User: The target is a phage tail protein from Sphingomonadaceae.

Target sequence: MTDATTIDLRTVTLDTPVMRGEQTIASLQVRKPHGGELRGLSLSALLNLEYVALETLLTRVTIPPLIKQEVASLDPSDLIQLGSEIMDFLLPKAAKEALSPNG

Starting binder: DEEEEELDRQMEELERELKKVPPNPKMEKLYRRALYFVRIWKENKDDFSKRFRKLFLRFLLRFIRFVIEFFEEYRRAQ

A model of the two together, with the target as the first chain:
């Protein structure tokens, strides 16, 4: 069993790459938040796509980790795409298993 | 629950508007995501708690509205 090495990651290709000095970040991965990482965050705020909630969580779960200034500079489509990946992690598994292979 | 019924009606209206959005490579990821979440709602809503149903419908409205408005903004910039 290799559960420790099987991390649920979502790769997001950014429409507008993030510039980090000389480095360009053109894609990132989003991982499933651990329960502790959701502490202090409201599910309703995340579901309402409230910027501060998204910013806080994205600095925690992106790979490489984004800093707040980089989240603030994201193209709106990239921000919302990243938010949608987080929302998908929060859905009940049964609902996702019924639909994910087909959608 | 009058609020949930109103949110559901608004969601169905926005879904119809979303389906009118023409194909666009920049929108394709978001468009597919919006339809995915609509399908999740339609097939599973009875299994969600009453509070989660309203929260999820508000999410759907915001997400679908963003996709429609982003397409409109992108089209105007062309």
């Amino acid at each position: 069993m290799t559960d420790a090495t099987t991390i649920d990651l979502r790769t997001v290709t950014l429409d507008t790459p993030v510039m980090r000095g000389e480095q360009t970040i053109a894609s990132l991965q989003v991982r499933k938040p651990h329960g502790g990482e959701l502490r202090g965050l409201s599910l309703s705020a995340l579901l309402n796509l409230e910027y501060v909630a998204l910013e806080t969580l994205l600095t925690r779960v992106t790979i490489p980790p984004l800093i707040k200034q980089e989240v603030a500079s994201l193209d709106p489509s990239d921000l919302i795409q990243l938010g949608s990946e987080i929302m998908d992690f929060l859905l009940p598994k049964a609902a996702k298993e019924a639909l994910s292979p087909n959608g | 629950d009058e609020e949930e019924e109103e949110l559901d009606r608004q969601m169905e209206e926005l879904e119809r508007e979303l389906k009118k959005v023409p194909p666009n490579p920049k929108m394709e990821k978001l468009y597919r995501r919006a339809l995915y979440f609509v399908r999740i709602w339609k097939e599973n809503k009875d299994d969600f708690s009453k509070r989660f149903r309203k929260l999820f419908l508000r999410f759907l409205l915001r997400f679908i509205r963003f996709v429609i408005e982003f397409f409109e903004e992108y089209r105007r910039a062309q």

All structures and binding outcomes here are computer predictions, not measurements.

The first variant has lysine in place of the binder's Arg33, which hydrogen-bonds to the target's Ser84 and forms salt bridges with Glu85 and Asp88. I claim it is predicted to bind better than the starting design. Agree or disagree?

Advisor: Disagree; predicted binding is about equal. Lysine keeps both salt bridges and rests against the target's Ser84 without the hydrogen bonds. Preserving the positive charge probably makes this an even trade, and the starting binder remains the working design.

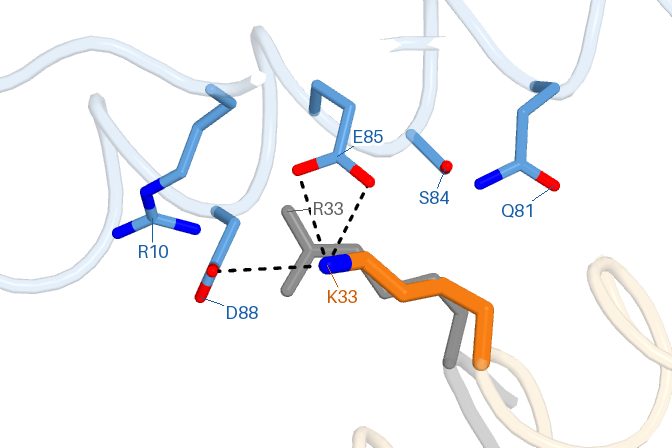
Lysine (orange) in place of the binder's Arg33 (gray), with target residues in blue, including Ser84, Glu85 and Asp88. Dashes in these pictures mark polar contacts in a single prediction; the text goes by what most predictions agree on, which may be fewer bonds.

User: Next is isoleucine in place of the binder's Leu30, which lies against the target's Ser77, Ile80 and Gln81. This would impair predicted recognition. True?

Advisor: True, modelled recognition is impaired. Of those partners, isoleucine reaches only Ile80. Branching close to the backbone probably keeps it from spanning the patch, so leucine stays.

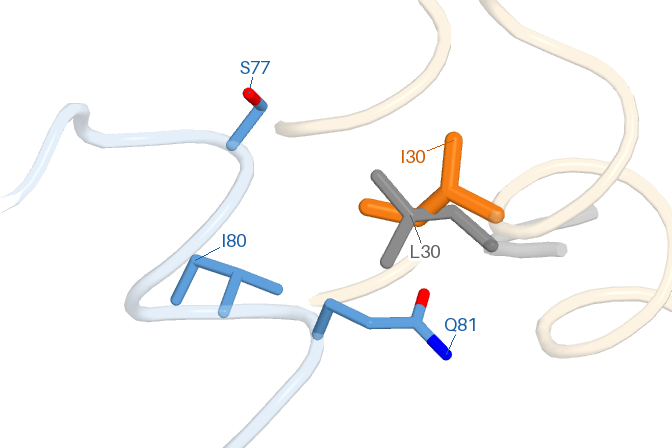
Isoleucine in place of the binder's Leu30, with the target's Ser77, Ile80 and Gln81.

User: Take lysine in place of the binder's Arg58, which only grazes the target's Asn48. Does that favour binding or disfavour it?

Advisor: Neither, the prediction suggests. Lysine makes the same glancing contact, and exchanging positive side chains at the edge of the interface seems to matter little. Arginine stays.

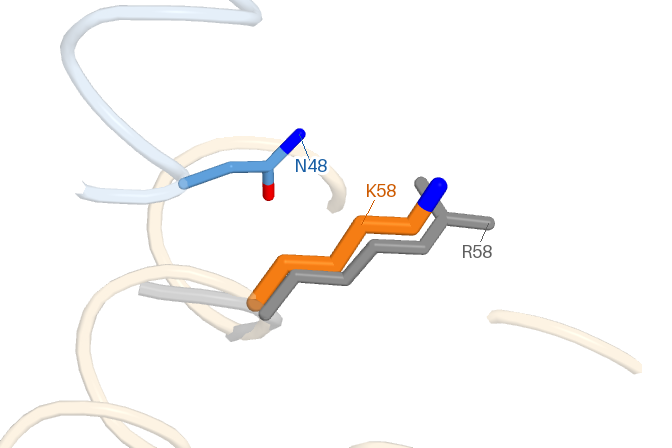
Lysine in place of the binder's Arg58, with the target's Asn48.

User: Now isoleucine in place of Phe66, on the binder's third helix, where the ring covers the target's Pro76, Ser77 and Ile80. My claim is that this beats the working design. Agree?

Advisor: Agree, it is predicted to bind better, and Ile66 is carried forward. It touches only the target's Ile80, but the binder's Phe70, a helical turn away, gains contact with the target's Pro76 and Ile80. The smaller side chain may let that neighbouring ring settle closer.

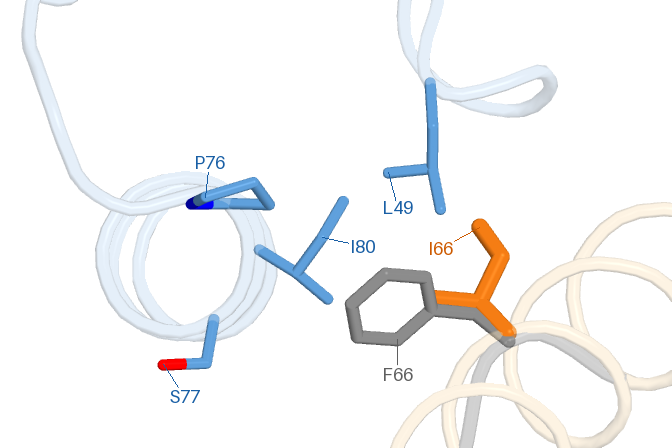
Isoleucine in place of the binder's Phe66, with the target's Pro76, Ser77 and Ile80.

User: Consider glycine in place of the binder's Asn44, which has no consistent target partner in the working design. Recognition would suffer. True?

Advisor: Not true; predicted recognition improves, and Gly44 joins the working design. Glycine just brushes the target's Ala95 and Ala98. Farther along the same helix, the binder's Lys26 gains salt bridges to the target's Asp15 and Asp78, while binder residues Lys29 and Leu30 lose contacts. Removing the side chain may let this second helix sit differently.

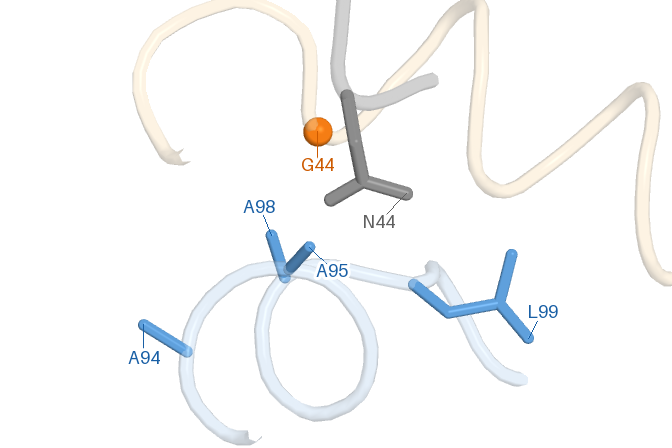
Glycine in place of the binder's Asn44, with the target's Ala94, Ala95, Ala98 and Leu99.

User: What about methionine in place of the binder's Lys29, which now scarcely reaches the target's Gln81? Is binding favoured or disfavoured?

Advisor: Neither, as modelled. Methionine makes fuller contact with that glutamine, while other contacts come and go. Extra packing against a polar side chain apparently brings no net benefit, so Lys29 remains.

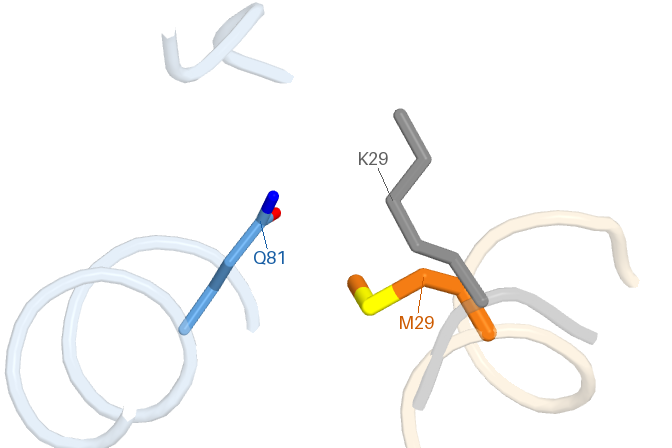
Methionine in place of the binder's Lys29, with the target's Gln81.

User: Next is serine in place of the binder's Arg39, which leans on the target's Leu99 and hydrogen-bonds to the backbone of Ser100. I claim this variant is the better binder. Agree or disagree?

Advisor: Disagree; it is predicted to bind far worse. Serine hardly reaches the target's Leu99, and the backbone hydrogen bond disappears. Arginine, which is kept, probably does two jobs through its length: the carbon chain covers the leucine while the tip donates a hydrogen bond.

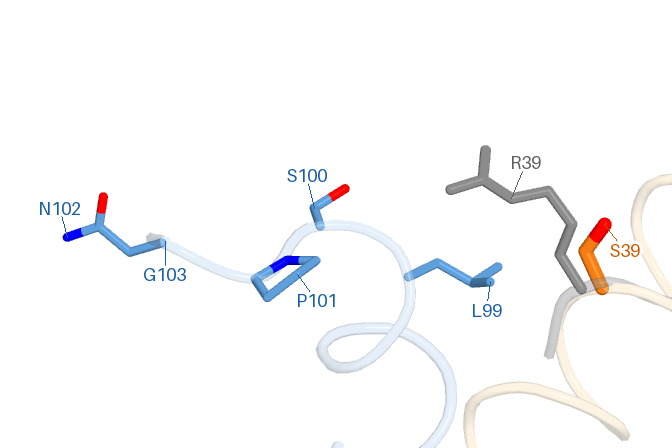
Serine in place of the binder's Arg39, with the target's Leu99, Ser100 and Gly103.

User: Try glycine in place of the binder's Phe52, which contacts the target's Leu43, Leu47, Met87, Leu91 and Pro92. That would impair recognition. True?

Advisor: Not true; computed recognition holds steady, and the working design is unchanged. Glycine makes no lasting target contact. Elsewhere, the binder's Lys26 changes partners and its Leu30 regains the target's Ile80, but the contacts do not really explain why losing so much packing is tolerated.

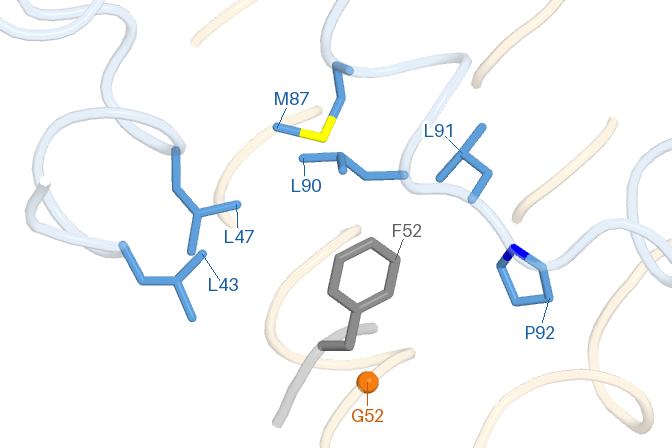
Glycine in place of the binder's Phe52, with the target's Leu43, Leu47, Met87, Leu91 and Pro92.

User: Does isoleucine in place of the binder's Leu55, which sits against the target's Ser44 and Leu47, favour binding or disfavour it?

Advisor: It disfavours predicted binding. Isoleucine keeps the target's Leu47 but loses Ser44, and the binder's Phe52 comes away from the target's Leu43 and Leu47. The two isomers are similarly hydrophobic, so shape is the likely cause. Leucine stays.

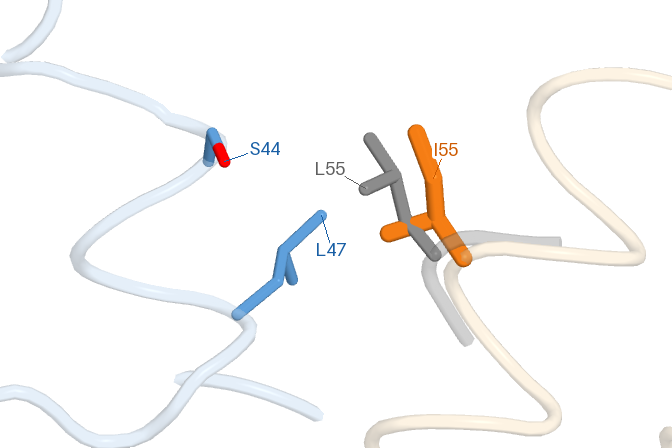
Isoleucine in place of the binder's Leu55, with the target's Ser44 and Leu47.

User: Now histidine in place of the binder's Phe70, which covers the target's Pro76, Ser77 and Ile80. I say it outperforms the working design. Do you agree?

Advisor: I disagree; the two are predicted to be about equal. Histidine retains only the target's Ser77, while the binder's Leu30 recovers contact with the target's Ser77 and Ile80. That rearrangement may offset the loss. The mutation is not adopted.

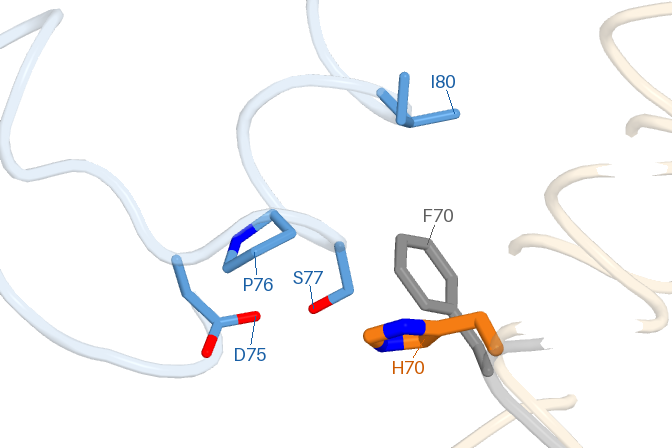
Histidine in place of the binder's Phe70, with the target's Pro76, Ser77 and Ile80.

User: Take tryptophan in place of the binder's Gly44, which skims the target's Ala95 and Ala98. Recognition would be impaired. True?

Advisor: True, it is expected to be impaired. Tryptophan presses against the target's Ala94 and Ala95, but the binder's Asp47 loses its contact with that first alanine, and its Lys26 loses a salt bridge. The bulky ring may undo the seating that glycine allows, so Gly44 stays.

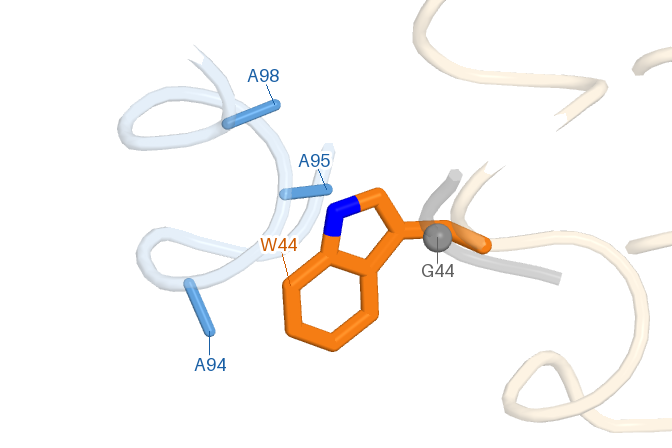
Tryptophan in place of the binder's Gly44, with the target's Ala94, Ala95 and Ala98.

User: How about threonine in place of the binder's Phe56, which meets the target's Met87 and Leu91? Favourable or unfavourable for binding?

Advisor: Neither, going by the prediction. Threonine still touches the target's Met87, though not Leu91. Its methyl group may supply enough nonpolar surface, suggesting that a ring is not essential here. The working design keeps Phe56.

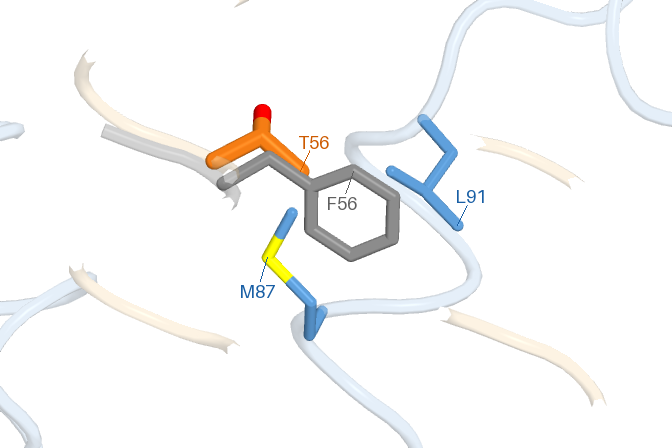
Threonine in place of the binder's Phe56, with the target's Met87 and Leu91.

User: Next is arginine in place of the binder's Lys29, with its faint contact to the target's Gln81. I claim this improves on the working design. Agree or disagree?

Advisor: Disagree; modelled binding is much the same. Arginine forms a salt bridge with the target's Asp15, but the cost of drawing both charges away from water may cancel the gain. As with methionine, the position seems tolerant, and lysine stays.

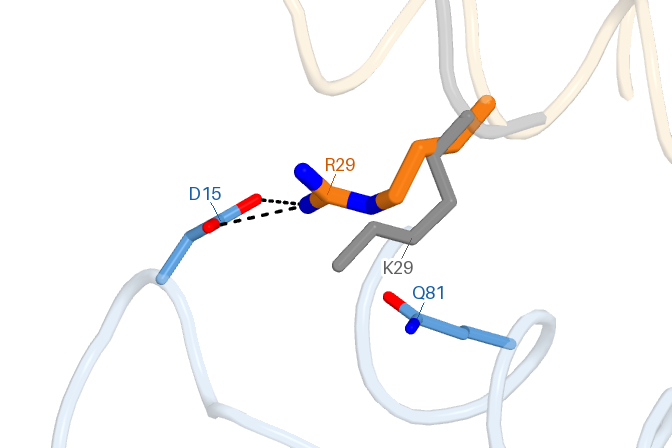
Arginine in place of the binder's Lys29, with the target's Asp15 and Gln81.

User: Consider histidine in place of the binder's Phe56, the ring against the target's Met87 and Leu91. This would weaken recognition. True?

Advisor: True, predicted recognition is much weaker, so Phe56 remains. Histidine keeps only the target's Leu91, and the binder's Phe52 loses the target's Leu43 and Leu47. Since threonine is tolerated, smaller size or polarity alone cannot account for this. A rigid ring with unpaired polar nitrogens may be especially awkward in this hydrophobic patch.

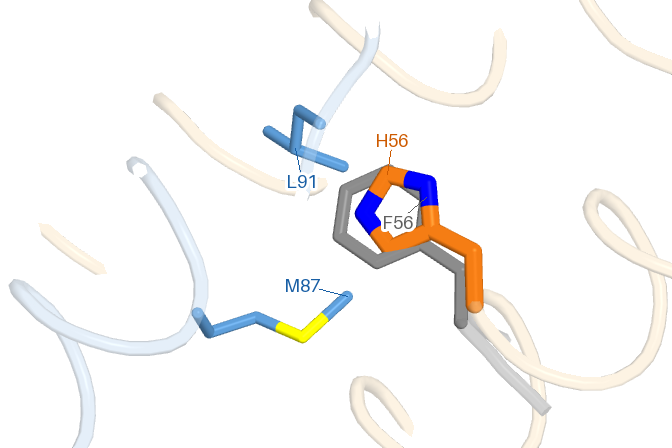
Histidine in place of the binder's Phe56, with the target's Met87 and Leu91.

User: Now tyrosine in place of the binder's Phe52, nestled among the target's Leu43, Leu47, Met87, Leu91 and Pro92. Does it favour binding or disfavour it?

Advisor: Disfavours it, in the prediction. Tyrosine hydrogen-bonds to the backbone of the target's Leu90 but gives up Met87 and Leu91, and the binder's Phe56 also loses that methionine. Given that glycine is tolerated, a ring pulled out of position may be more disruptive than no ring. Phe52 stays.

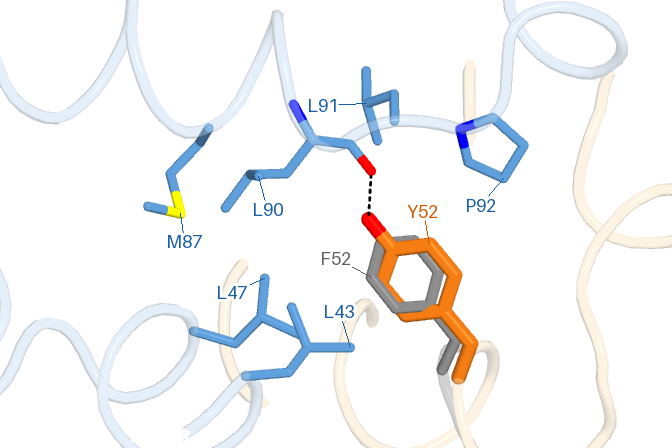
Tyrosine in place of the binder's Phe52, with the target's Met87, Leu90, Leu91 and Pro92.

User: Return to lysine in place of the binder's Arg33, now alongside Gly44 and Ile66. The arginine pairs with the target's Glu85 and Asp88, close to its Arg10. I claim the variant is a better binder. Agree?

Advisor: Agree, it is predicted to bind better, and Lys33 is carried forward. Lysine keeps the bridge to the target's Glu85, loses Asp88 and packs against Ser84, still near the like charge of Arg10. The same mutation is neutral in the starting binder, so the intervening changes may position the helix to suit a shorter side chain.

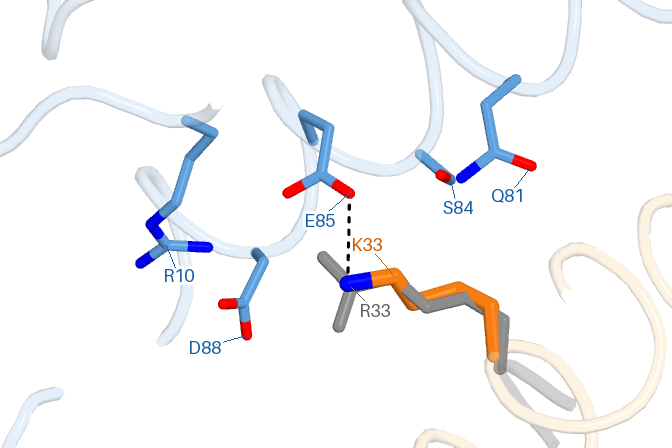
Lysine in place of the binder's Arg33, with the target's Arg10, Ser84, Glu85 and Asp88.

User: Take leucine in place of the binder's Asp47, which rests on the target's Ala94 and Ala95. Recognition would suffer. True?

Advisor: Not true; recognition is expected to improve, and the mutation enters the working design. Leucine contacts just the target's Ala94, while the binder's Lys26 gains a hydrogen bond to the backbone of the target's Thr13. Alanine side chains offer a carboxylate nothing to pair with, so a nonpolar neighbour probably suits them better.

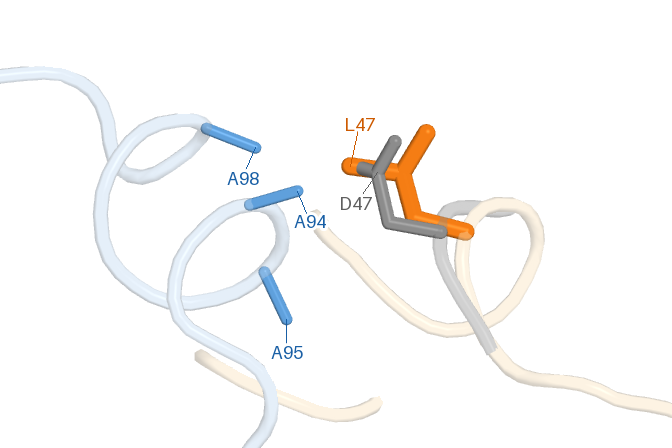
Leucine in place of the binder's Asp47, with the target's Ala94, Ala95 and Ala98.

User: Does phenylalanine in place of the binder's Leu55, which touches the target's Ser44 and Leu47, favour binding or disfavour it?

Advisor: It strongly disfavours predicted binding, so leucine stays. The ring touches the same target residues, so contacts alone do not explain the drop. Together with the isoleucine result, it suggests a site sensitive to side-chain shape.

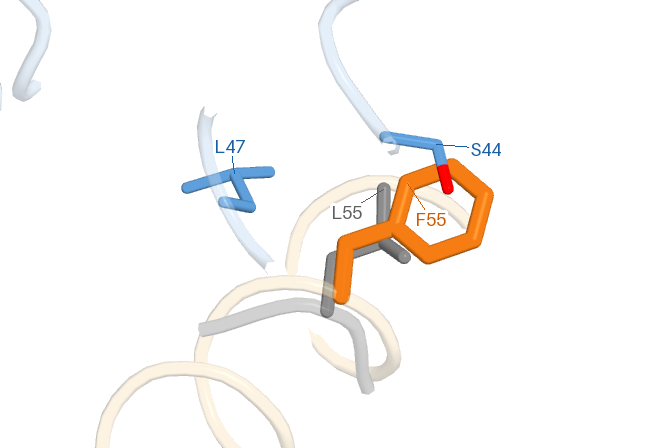
Phenylalanine in place of the binder's Leu55, with the target's Ser44 and Leu47.

User: Which design comes out best overall?

Advisor: The one with lysine in place of Arg33, glycine in place of Asn44, leucine in place of Asp47 and isoleucine in place of Phe66. It is predicted to bind far better than the starting binder, and its interface is modelled with confidence.

Final binder: DEEEEELDRQMEELERELKKVPPNPKMEKLYRKALYFVRIWKEGKDLFSKRFRKLFLRFLLRFIRIVIEFFEEYRRAQ

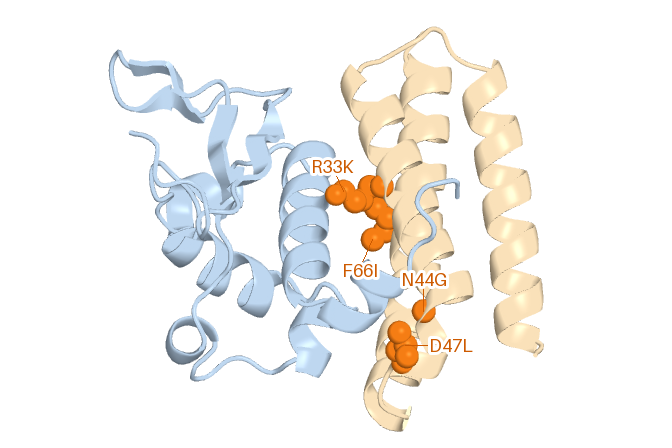
The whole final complex, with the target pale blue, the binder pale orange and the side chains that differ from the start as orange spheres.

User: What does this target want from a binder?

Advisor: The predictions favour two helices presenting a broad hydrophobic face. The binder's Phe37, Ile40, Phe52, Leu55, Phe56 and Phe59 cover the patch around the target's Leu47, Met87 and Leu91, while the binder's Phe63, Ile66 and Phe70 gather around the target's Ile80. Several of these are never varied, so their role is inferred from contacts alone.

Around that face, the predictions favour long, positive side chains on the binder: Arg39 reaching the target's Leu99 and Ser100, Lys33 pairing with its Glu85, and Lys26 with its Asp78. Opposite the target's alanine-rich stretch, they prefer glycine at binder position 44 and nonpolar leucine at 47. At binder position 66, isoleucine fares better than the larger phenylalanine, while 29 and 58 tolerate the substitutions tried.

The binder changes most worth avoiding, by predicted cost, are serine at 39, phenylalanine at 55 and histidine at 56, followed by isoleucine at 30 or 55, tryptophan at 44 and tyrosine at 52. Overall, the predictions favour side chains whose length and shape fit the local surface over added bulk or an extra polar bond.